# Mutating a nanobody against a Parcubacteria RNA signal recognition particle protein

The target is a protein annotated as RNA signal recognition particle, from the Parcubacteria group, and the sequence may cover just one domain.

Target: MAKYVDGFVFTVPEKNLSIYKKMAKEASVVWKKFGALDYKECRANNLSPDMHGMKAWSFPKMVKPKQGEEIWFSFIVYKSKKDRDAVNKKVMEYFNKKYANVEMKMPFDMKRFCTAGFTVEVE

Starting nanobody, numbered sequentially along the chain: QVQLVESGGGLVQPGGSLRLSCAASGFTSSLFYMAWFRQAPGKEREGVSWLNLLFDYTTYVDSVKDRFTISRHNANNTVYLQMNMLKPEDTAIYYCAASRRLFIDRSEKEFDYWGQGTQVTVSS

Predicted structure:
């Protein structure tokens, strides 16, 4: 049974850190409640590691954050792809019910947001 | 600032299939939902299928479940509705709709952007 990961790379304006962390904390509780194995929201610390002369691509070149924005790397771990779909169905039903008809302002810019699903090949 | 253009409608016999397309253009980067609605003659517009673009979560009205499939093309801003096992009661104008809301109650009031519609006629 191969575990599965939803991965996210995006930016959050520094001024929105508190608001985003509140949203992320609620999301963490709900995803875990419905069966996610792990949930992490990671704020960038070192975007310029020493590559010892090697040419490498970088998160800033990929994401192109605006002034005053911080890069985040976040992920959700599931038992399998099938389990990921079941968990997400329950999470979406919960949030659709709770936040229907509520105008929710996203605390970050979707132009600098990407997500994908990944199969865990090695543990 | 978002334009939606439907295509793929037409006349089909009962039991047949059609594939509708909805191409989105303009400022699409923060659209979180796309959906199909339909309006039959003399009836109110009703939701058919919904797709959350961030989580790939899909839902359907019960009357089309297991017959219709909503999907999207990853490389462009096009959403599809594959309609199989079509019935005369599926005859309607089909509208593509889009929303910047991450969470919705599936009603048409949650959708700010609408296409002009494409006619689907199922006739024996």
């Amino acid at each position: 049974m191969a575990k599965y990961v939803d991965g996210f790379v995006f930016t959050v304006p520094e001024k929105n850190l508190s608001i985003y962390k509140k949203m992320a904390k609620e999301a963490s509780v709900v995803w875990k409640k419905f069966g996610a194995l792990d949930y992490k929201e990671c704020r960038a610390n070192n975007l310029s590691p020493d590559m010892h002369g090697m040419k490498a691509w970088s998160f800033p070149k990929m994401v192109k954050p605006k002034q005053g924005e911080e890069i985040w790397f976040s992920f959700i771990v599931y038992k399998s792809k099938k389990d990921r779909d079941a968990v997400n169905k329950k999470v979406m039903e919960y949030f659709n019910k709770k936040y229907a008809n509520v105008e929710m302002k996203m605390p970050f810019d979707m132009k600098r947001f990407c997500t994908a699903g990944f199969t865990v090949e090695v543990e | 600032q978002v334009q939606l253009v439907e295509s793929g409608g037409g006349l089909v016999q009962p039991g047949g299939s059609l594939r509708l397309s909805c191409a989105a253009s303009g400022f699409t980067s923060s659209l979180f939902y796309m959906a199909w609605f339909r309006q039959a003659p003399g009836k109110e517009r009703e939701g058919v299928s919904w797709l959350n673009l961030l989580f790939d979560y899909t839902t359907y009205v019960d009357s089309v479940k297991d017959r219709f499939t909503i999907s999207r093309h990853n490389a462009n801003n096009t959403v599809y509705l594959q309609m199989n096992m079509l019935k005369p009661e599926d005859t309607a104008i089909y509208y593509c709709a889009a929303s910047r809301r991450l969470f919705i109650d599936r009603s048409e009031k949650e959708f700010d952007y609408w296409g002009q519609g494409t006619q689907v006629t199922v006739s024996s």

Every structure and binding outcome here is a prediction from a modeled complex, not a measurement.

## L102->P

The first candidate carries L102->P in the binder's CDR3 and is predicted to stabilize the complex. Leucine touches the target's M106, while proline rests against both M104 and M106. Elsewhere, binder S29 gains a backbone hydrogen bond with target M110, and binder L54 and F55 reach target F108 and F8, respectively. Proline's compact ring may hold CDR3 in a shape that seats the other loops better. This candidate becomes the baseline.

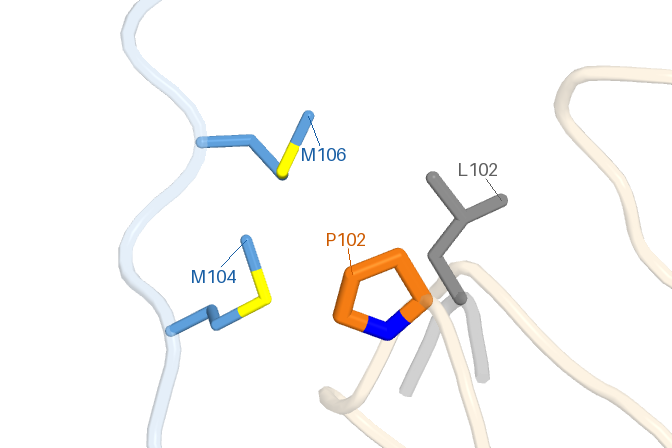
L102->P beside target M104 and M106, with the old side chain in gray, the new one in orange and target residues in blue. Each close-up shows one of several predicted models, with close polar atoms joined by dashes; the description keeps to bonds found in a majority of the models.

## Y33->K

In CDR1, Y33->K is predicted to be severely damaging. The tyrosine hydrogen bonds to target N96, which lysine only grazes. Binder N52 also loses target M92, and binder Y57 loses target E93. A flexible, charged chain probably cannot stand in for a ring that positions a hydroxyl and braces its neighbors. Y33 stays.

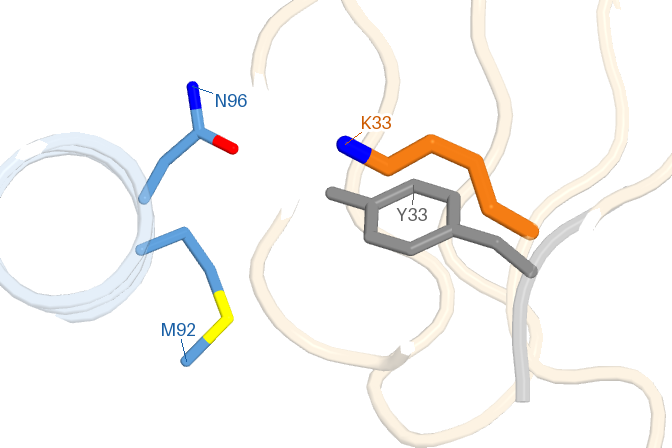
Y33->K with target M92 and N96.

## F103->M

Placing F103->M in CDR3 is predicted to destabilize the complex sharply. The phenylalanine nestles among target M92, F95, Y99 and M104, whereas the methionine candidate has no reliably modeled binding position. Methionine is hydrophobic too, so the loss suggests that this patch needs a broad, flat ring. The baseline keeps F103.

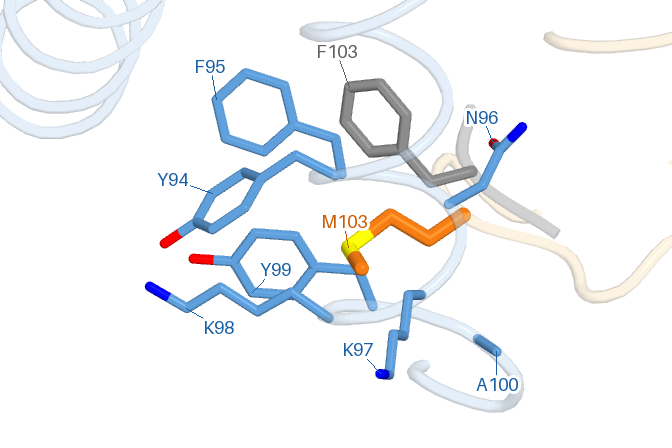
F103->M overlaid on the baseline's pose, with target residues including F95, N96 and Y99.

## R106->S

The CDR3 mutation R106->S is predicted to be tolerated, with essentially no change. Arginine forms a salt bridge with target E93, and serine makes no lasting contact. Binder Y57 also lets go of E93 and picks up target N88. The salt bridge seems dispensable, perhaps because water competes well for these charges. With no gain, the mutation is not kept.

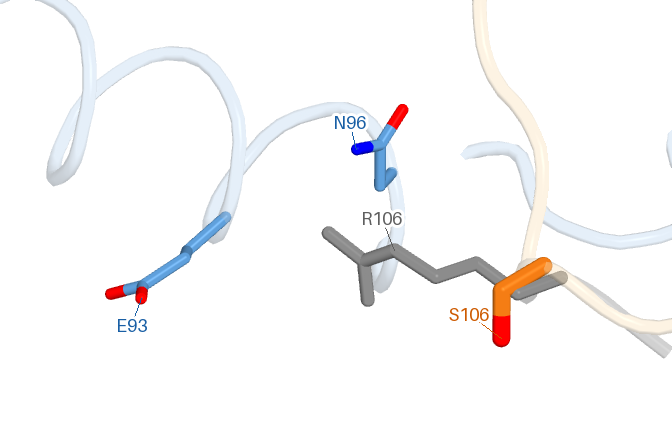
R106->S with target E93 and N96.

## Y57->T

Y57->T, in CDR2, is predicted to destabilize the complex. Tyrosine lies along K89, M92 and E93 of a target helix and hydrogen bonds to E93, while the shorter threonine reaches only N88 and M92. The binder's S29 backbone bond and R106 salt bridge also disappear. Since the previous candidate gives up E93 at little cost, reduced helix coverage or the lost backbone bond is the likelier cause. Y57 remains.

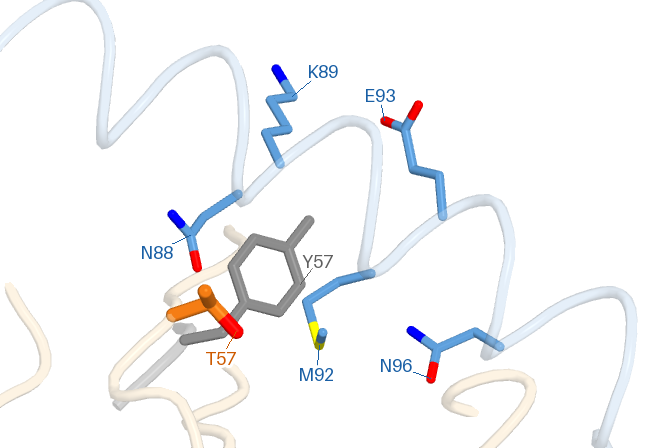
Y57->T with target N88, K89, M92, E93 and N96.

## L53->A + R106->L

Together, L53->A in CDR2 and R106->L in CDR3 are predicted to be advantageous. Binder L53 only brushes target M110, and alanine sits in similarly light contact with M110, F113 and T115. At binder position 106, leucine trades the E93 salt bridge for a faint touch on target N96.

Binder F55 gains a backbone hydrogen bond to target N88, while binder Y57 and D105 lose target E93 and A100, respectively. A smaller residue at 53 might let CDR2 settle closer, but neither mutation is tried alone, so the credit belongs to the pair. Both enter the baseline.

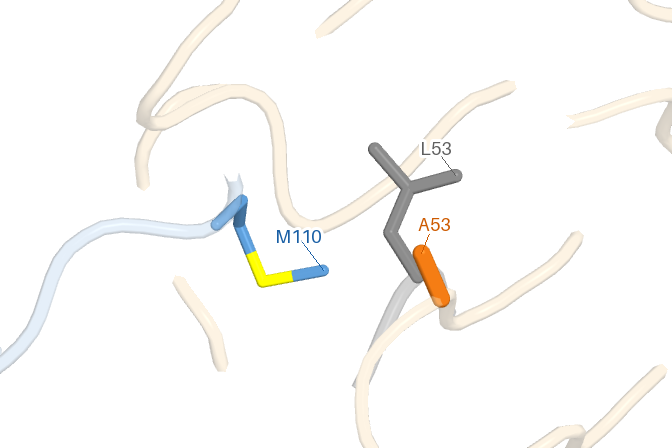
L53->A with target M110.

## F103->L

With F103->L, the predicted effect is heavily damaging. The baseline's ring contacts target M92, F95, Y99 and M104, but the leucine candidate cannot be placed on the target with confidence. A branched aliphatic side chain fails much as methionine does, strengthening the inference that aromatic shape matters here. The mutation is dropped.

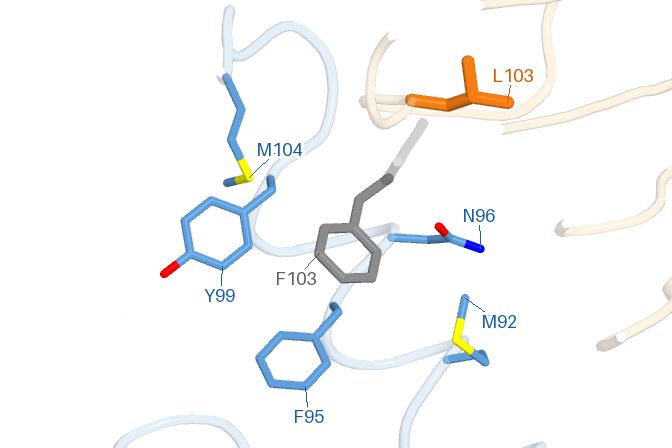
F103->L overlaid on the baseline's pose, with target M92, F95, N96, Y99 and M104.

## F32->Y

Adding a hydroxyl in CDR1 through F32->Y is predicted to stabilize the complex. Both rings lie against target M106 and M110, and binder L54 now reaches M106 as well. Tyrosine preserves the favorable pairing of an aromatic face with methionine, and may tighten the surrounding cluster, though the contacts change too little to be sure. Y32 joins the baseline.

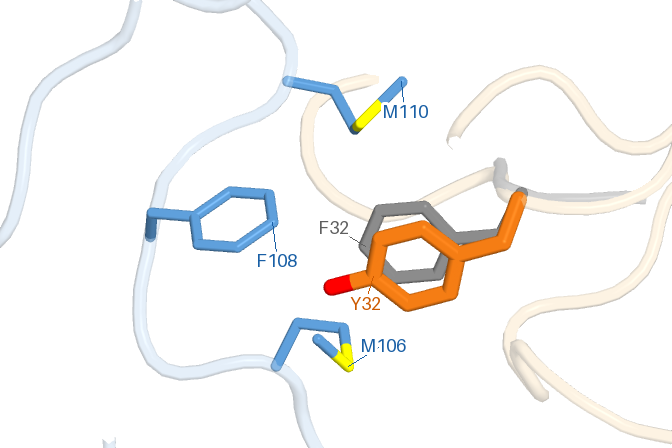
F32->Y with target M106, F108 and M110.

## P102->H

P102->H is predicted to destabilize the complex substantially. Proline touches target M104 and M106, but histidine keeps only M106. Binder Y32 and L54 both lose M106, and the S29 backbone bond to target M110 breaks. As with the original leucine, a larger residue without proline's backbone constraint appears to support the neighboring loops less well. P102 is retained.

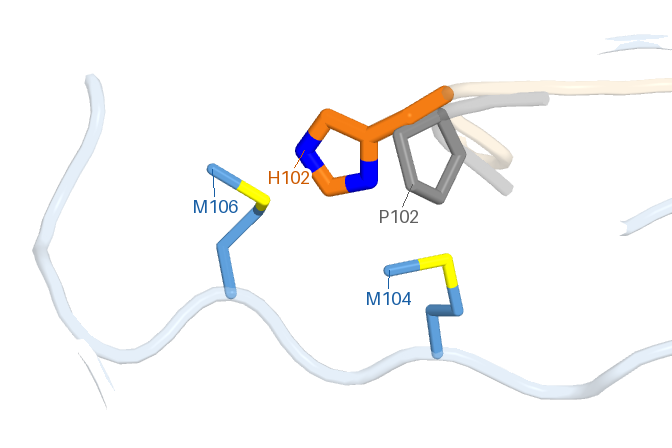
P102->H with target M104 and M106.

## Y32->E + L54->P

Combining Y32->E in CDR1 with L54->P in CDR2 is predicted to be highly damaging. In the baseline, Y32 covers target M106 and M110, and L54 meets those residues along with F108 and F113. The candidate has no dependable bound arrangement. A charge beside methionines and a proline in CDR2 could each disrupt this hydrophobic cluster, and the pair alone cannot tell us which matters more. Neither is kept.

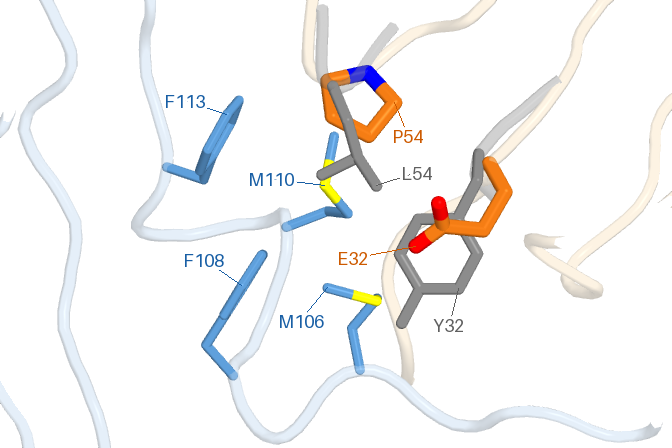
Y32->E + L54->P overlaid on the baseline's pose, with target M106, F108, M110 and F113.

## L54->P

On its own, L54->P is predicted to destabilize the complex. Proline retains target M110 but gives up leucine's contacts with M106, F108 and F113, probably for lack of reach. The binder's S29 backbone bond and F55's contact with target F8 also go, and new CDR3 contacts with target A100 and N101 do not compensate. The setback is milder than the pair's, suggesting that Y32->E adds harm of its own there. The baseline is unchanged.

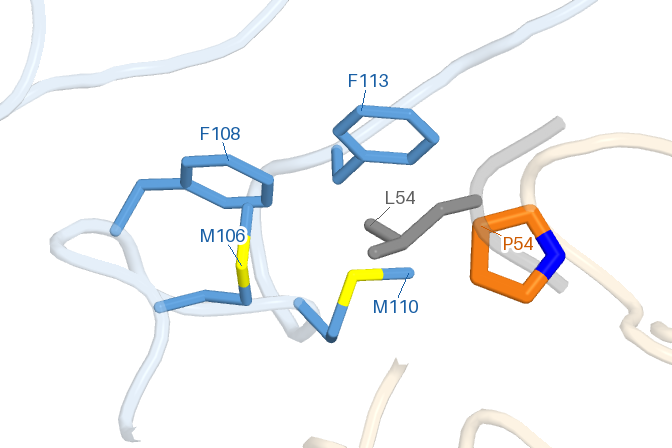
L54->P with target M106, F108, M110 and F113.

## R101->A + F103->V

The CDR3 pair R101->A + F103->V is predicted to destabilize the complex severely. It removes both the salt bridge from binder R101 to target E103 and the ring that sits among target M92, F95, Y99 and M104. No credible binding geometry emerges. The other replacements of binder F103 suggest that valine could be enough to explain this, so the value of R101 remains unknown. Both mutations are discarded.

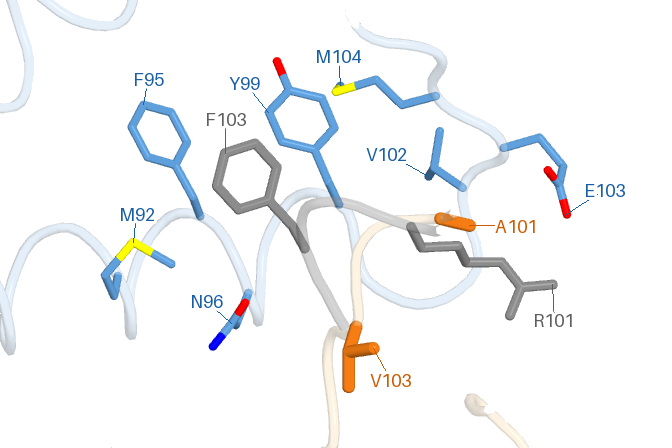
R101->A + F103->V overlaid on the baseline's pose, with target residues including M92, F95, Y99, E103 and M104.

## L54->I

Moving a side-chain branch with L54->I is predicted to be advantageous. Isoleucine touches the same target residues as leucine: M106, F108, M110 and F113. The contacts therefore do not explain the gain, though isoleucine may fit more snugly while keeping the reach that proline lacks. I54 is carried into the baseline.

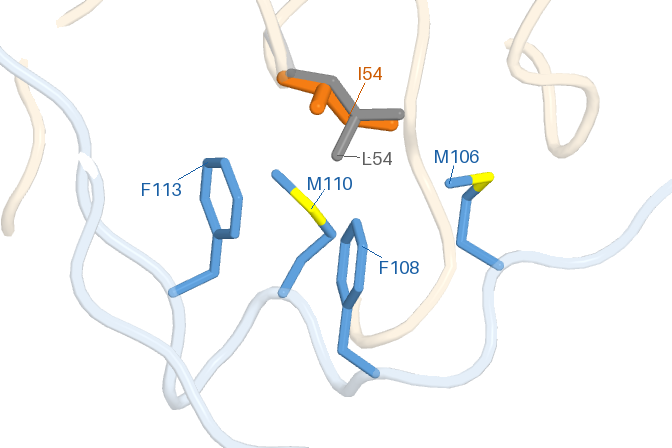
L54->I with target M106, F108, M110 and F113.

## L31->Y

In CDR1, L31->Y is predicted to be damaging. Leucine just skims target M110, and tyrosine finds no consistent partner. Nearby, binder S29 loses its hydrogen bond to target D109 and its backbone bond with M110. The bulkier ring may shift the loop, which would explain how a residue with so little direct contact can matter. L31 stays.

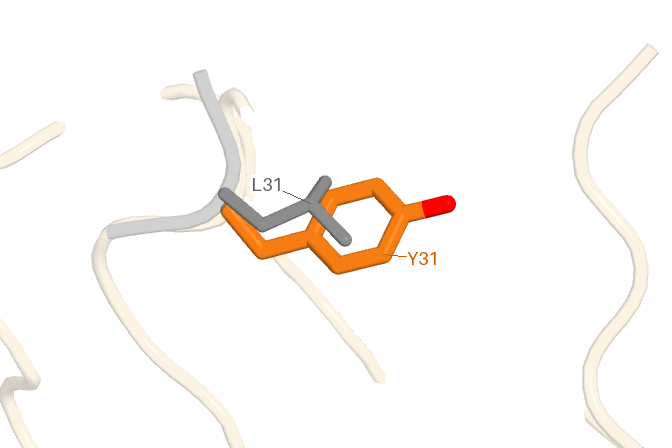
L31->Y, with no target residue close enough to be drawn.

## Y57->W

Enlarging the CDR2 ring with Y57->W is predicted to destabilize the complex. Tyrosine rests on target K89 and M92, while tryptophan spreads across W31, N88, V91, M92 and F95 and hydrogen bonds to N88. However, binder N52 and F55 both lose M92, and F55 loses its backbone bond to N88. Tryptophan seems to win its contacts by displacing its neighbors. The baseline keeps Y57.

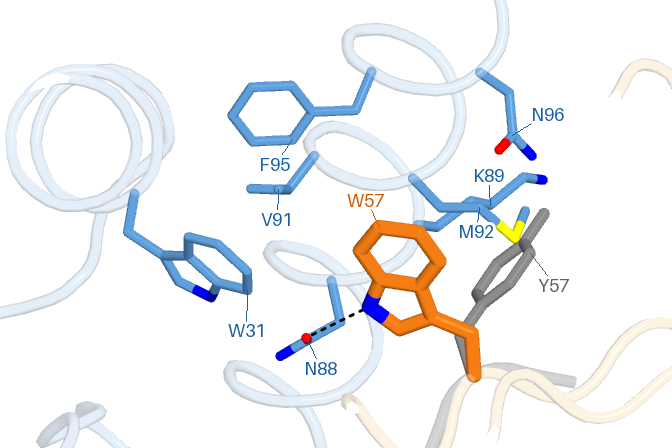
Y57->W with target residues including W31, N88, V91, M92 and F95.

## The resulting nanobody

The best design carries F32->Y + L53->A + L54->I + L102->P + R106->L. It is predicted to form a much more stable complex than the starting nanobody, with a confidently modeled interface.

Final sequence: QVQLVESGGGLVQPGGSLRLSCAASGFTSSLYYMAWFRQAPGKEREGVSWLNAIFDYTTYVDSVKDRFTISRHNANNTVYLQMNMLKPEDTAIYYCAASRRPFIDLSEKEFDYWGQGTQVTVSS

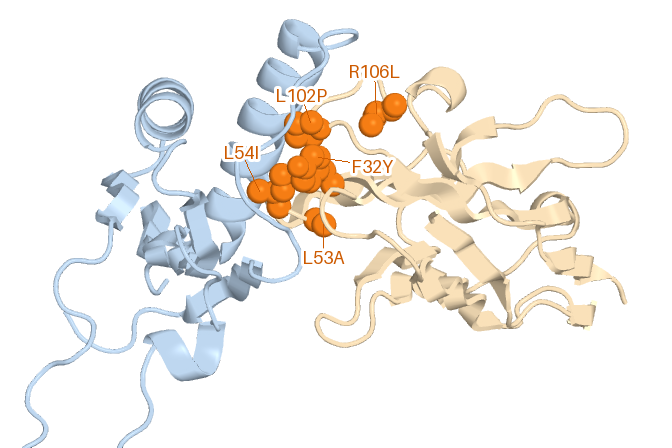
The final complex, with the target in pale blue, the binder in pale orange and side chains that differ from the start as orange spheres.

## What this target wants from a binder

The predictions favor close-fitting cover for two hydrophobic regions. Around target M92, F95, Y99 and M104, binder position 103 needs phenylalanine, with no aliphatic replacement tried proving adequate. Binder F55 and Y57 share M92, and tyrosine suits position 57 better than either threonine or tryptophan.

Around target M106, F108, M110 and F113, the preferred binder residues are tyrosine at 32, isoleucine at 54 and proline at 102. In the final model, Y32 also hydrogen bonds to the backbone of target M106.

Hydrogen bonds frame these regions: binder Y33 and the I104 backbone engage target N96, the F55 backbone engages target R84 and N88, and S29 engages target D109 and M110. The salt bridge to target E93 appears optional, and binder A53 with L106 is favored as a pair.

The modeled outcomes argue against lysine at binder position 33, histidine at 102, proline at 54 and probably glutamate at 32. They also discourage larger rings at 31 or 57, where extra bulk comes at the cost of the neighbors' contacts.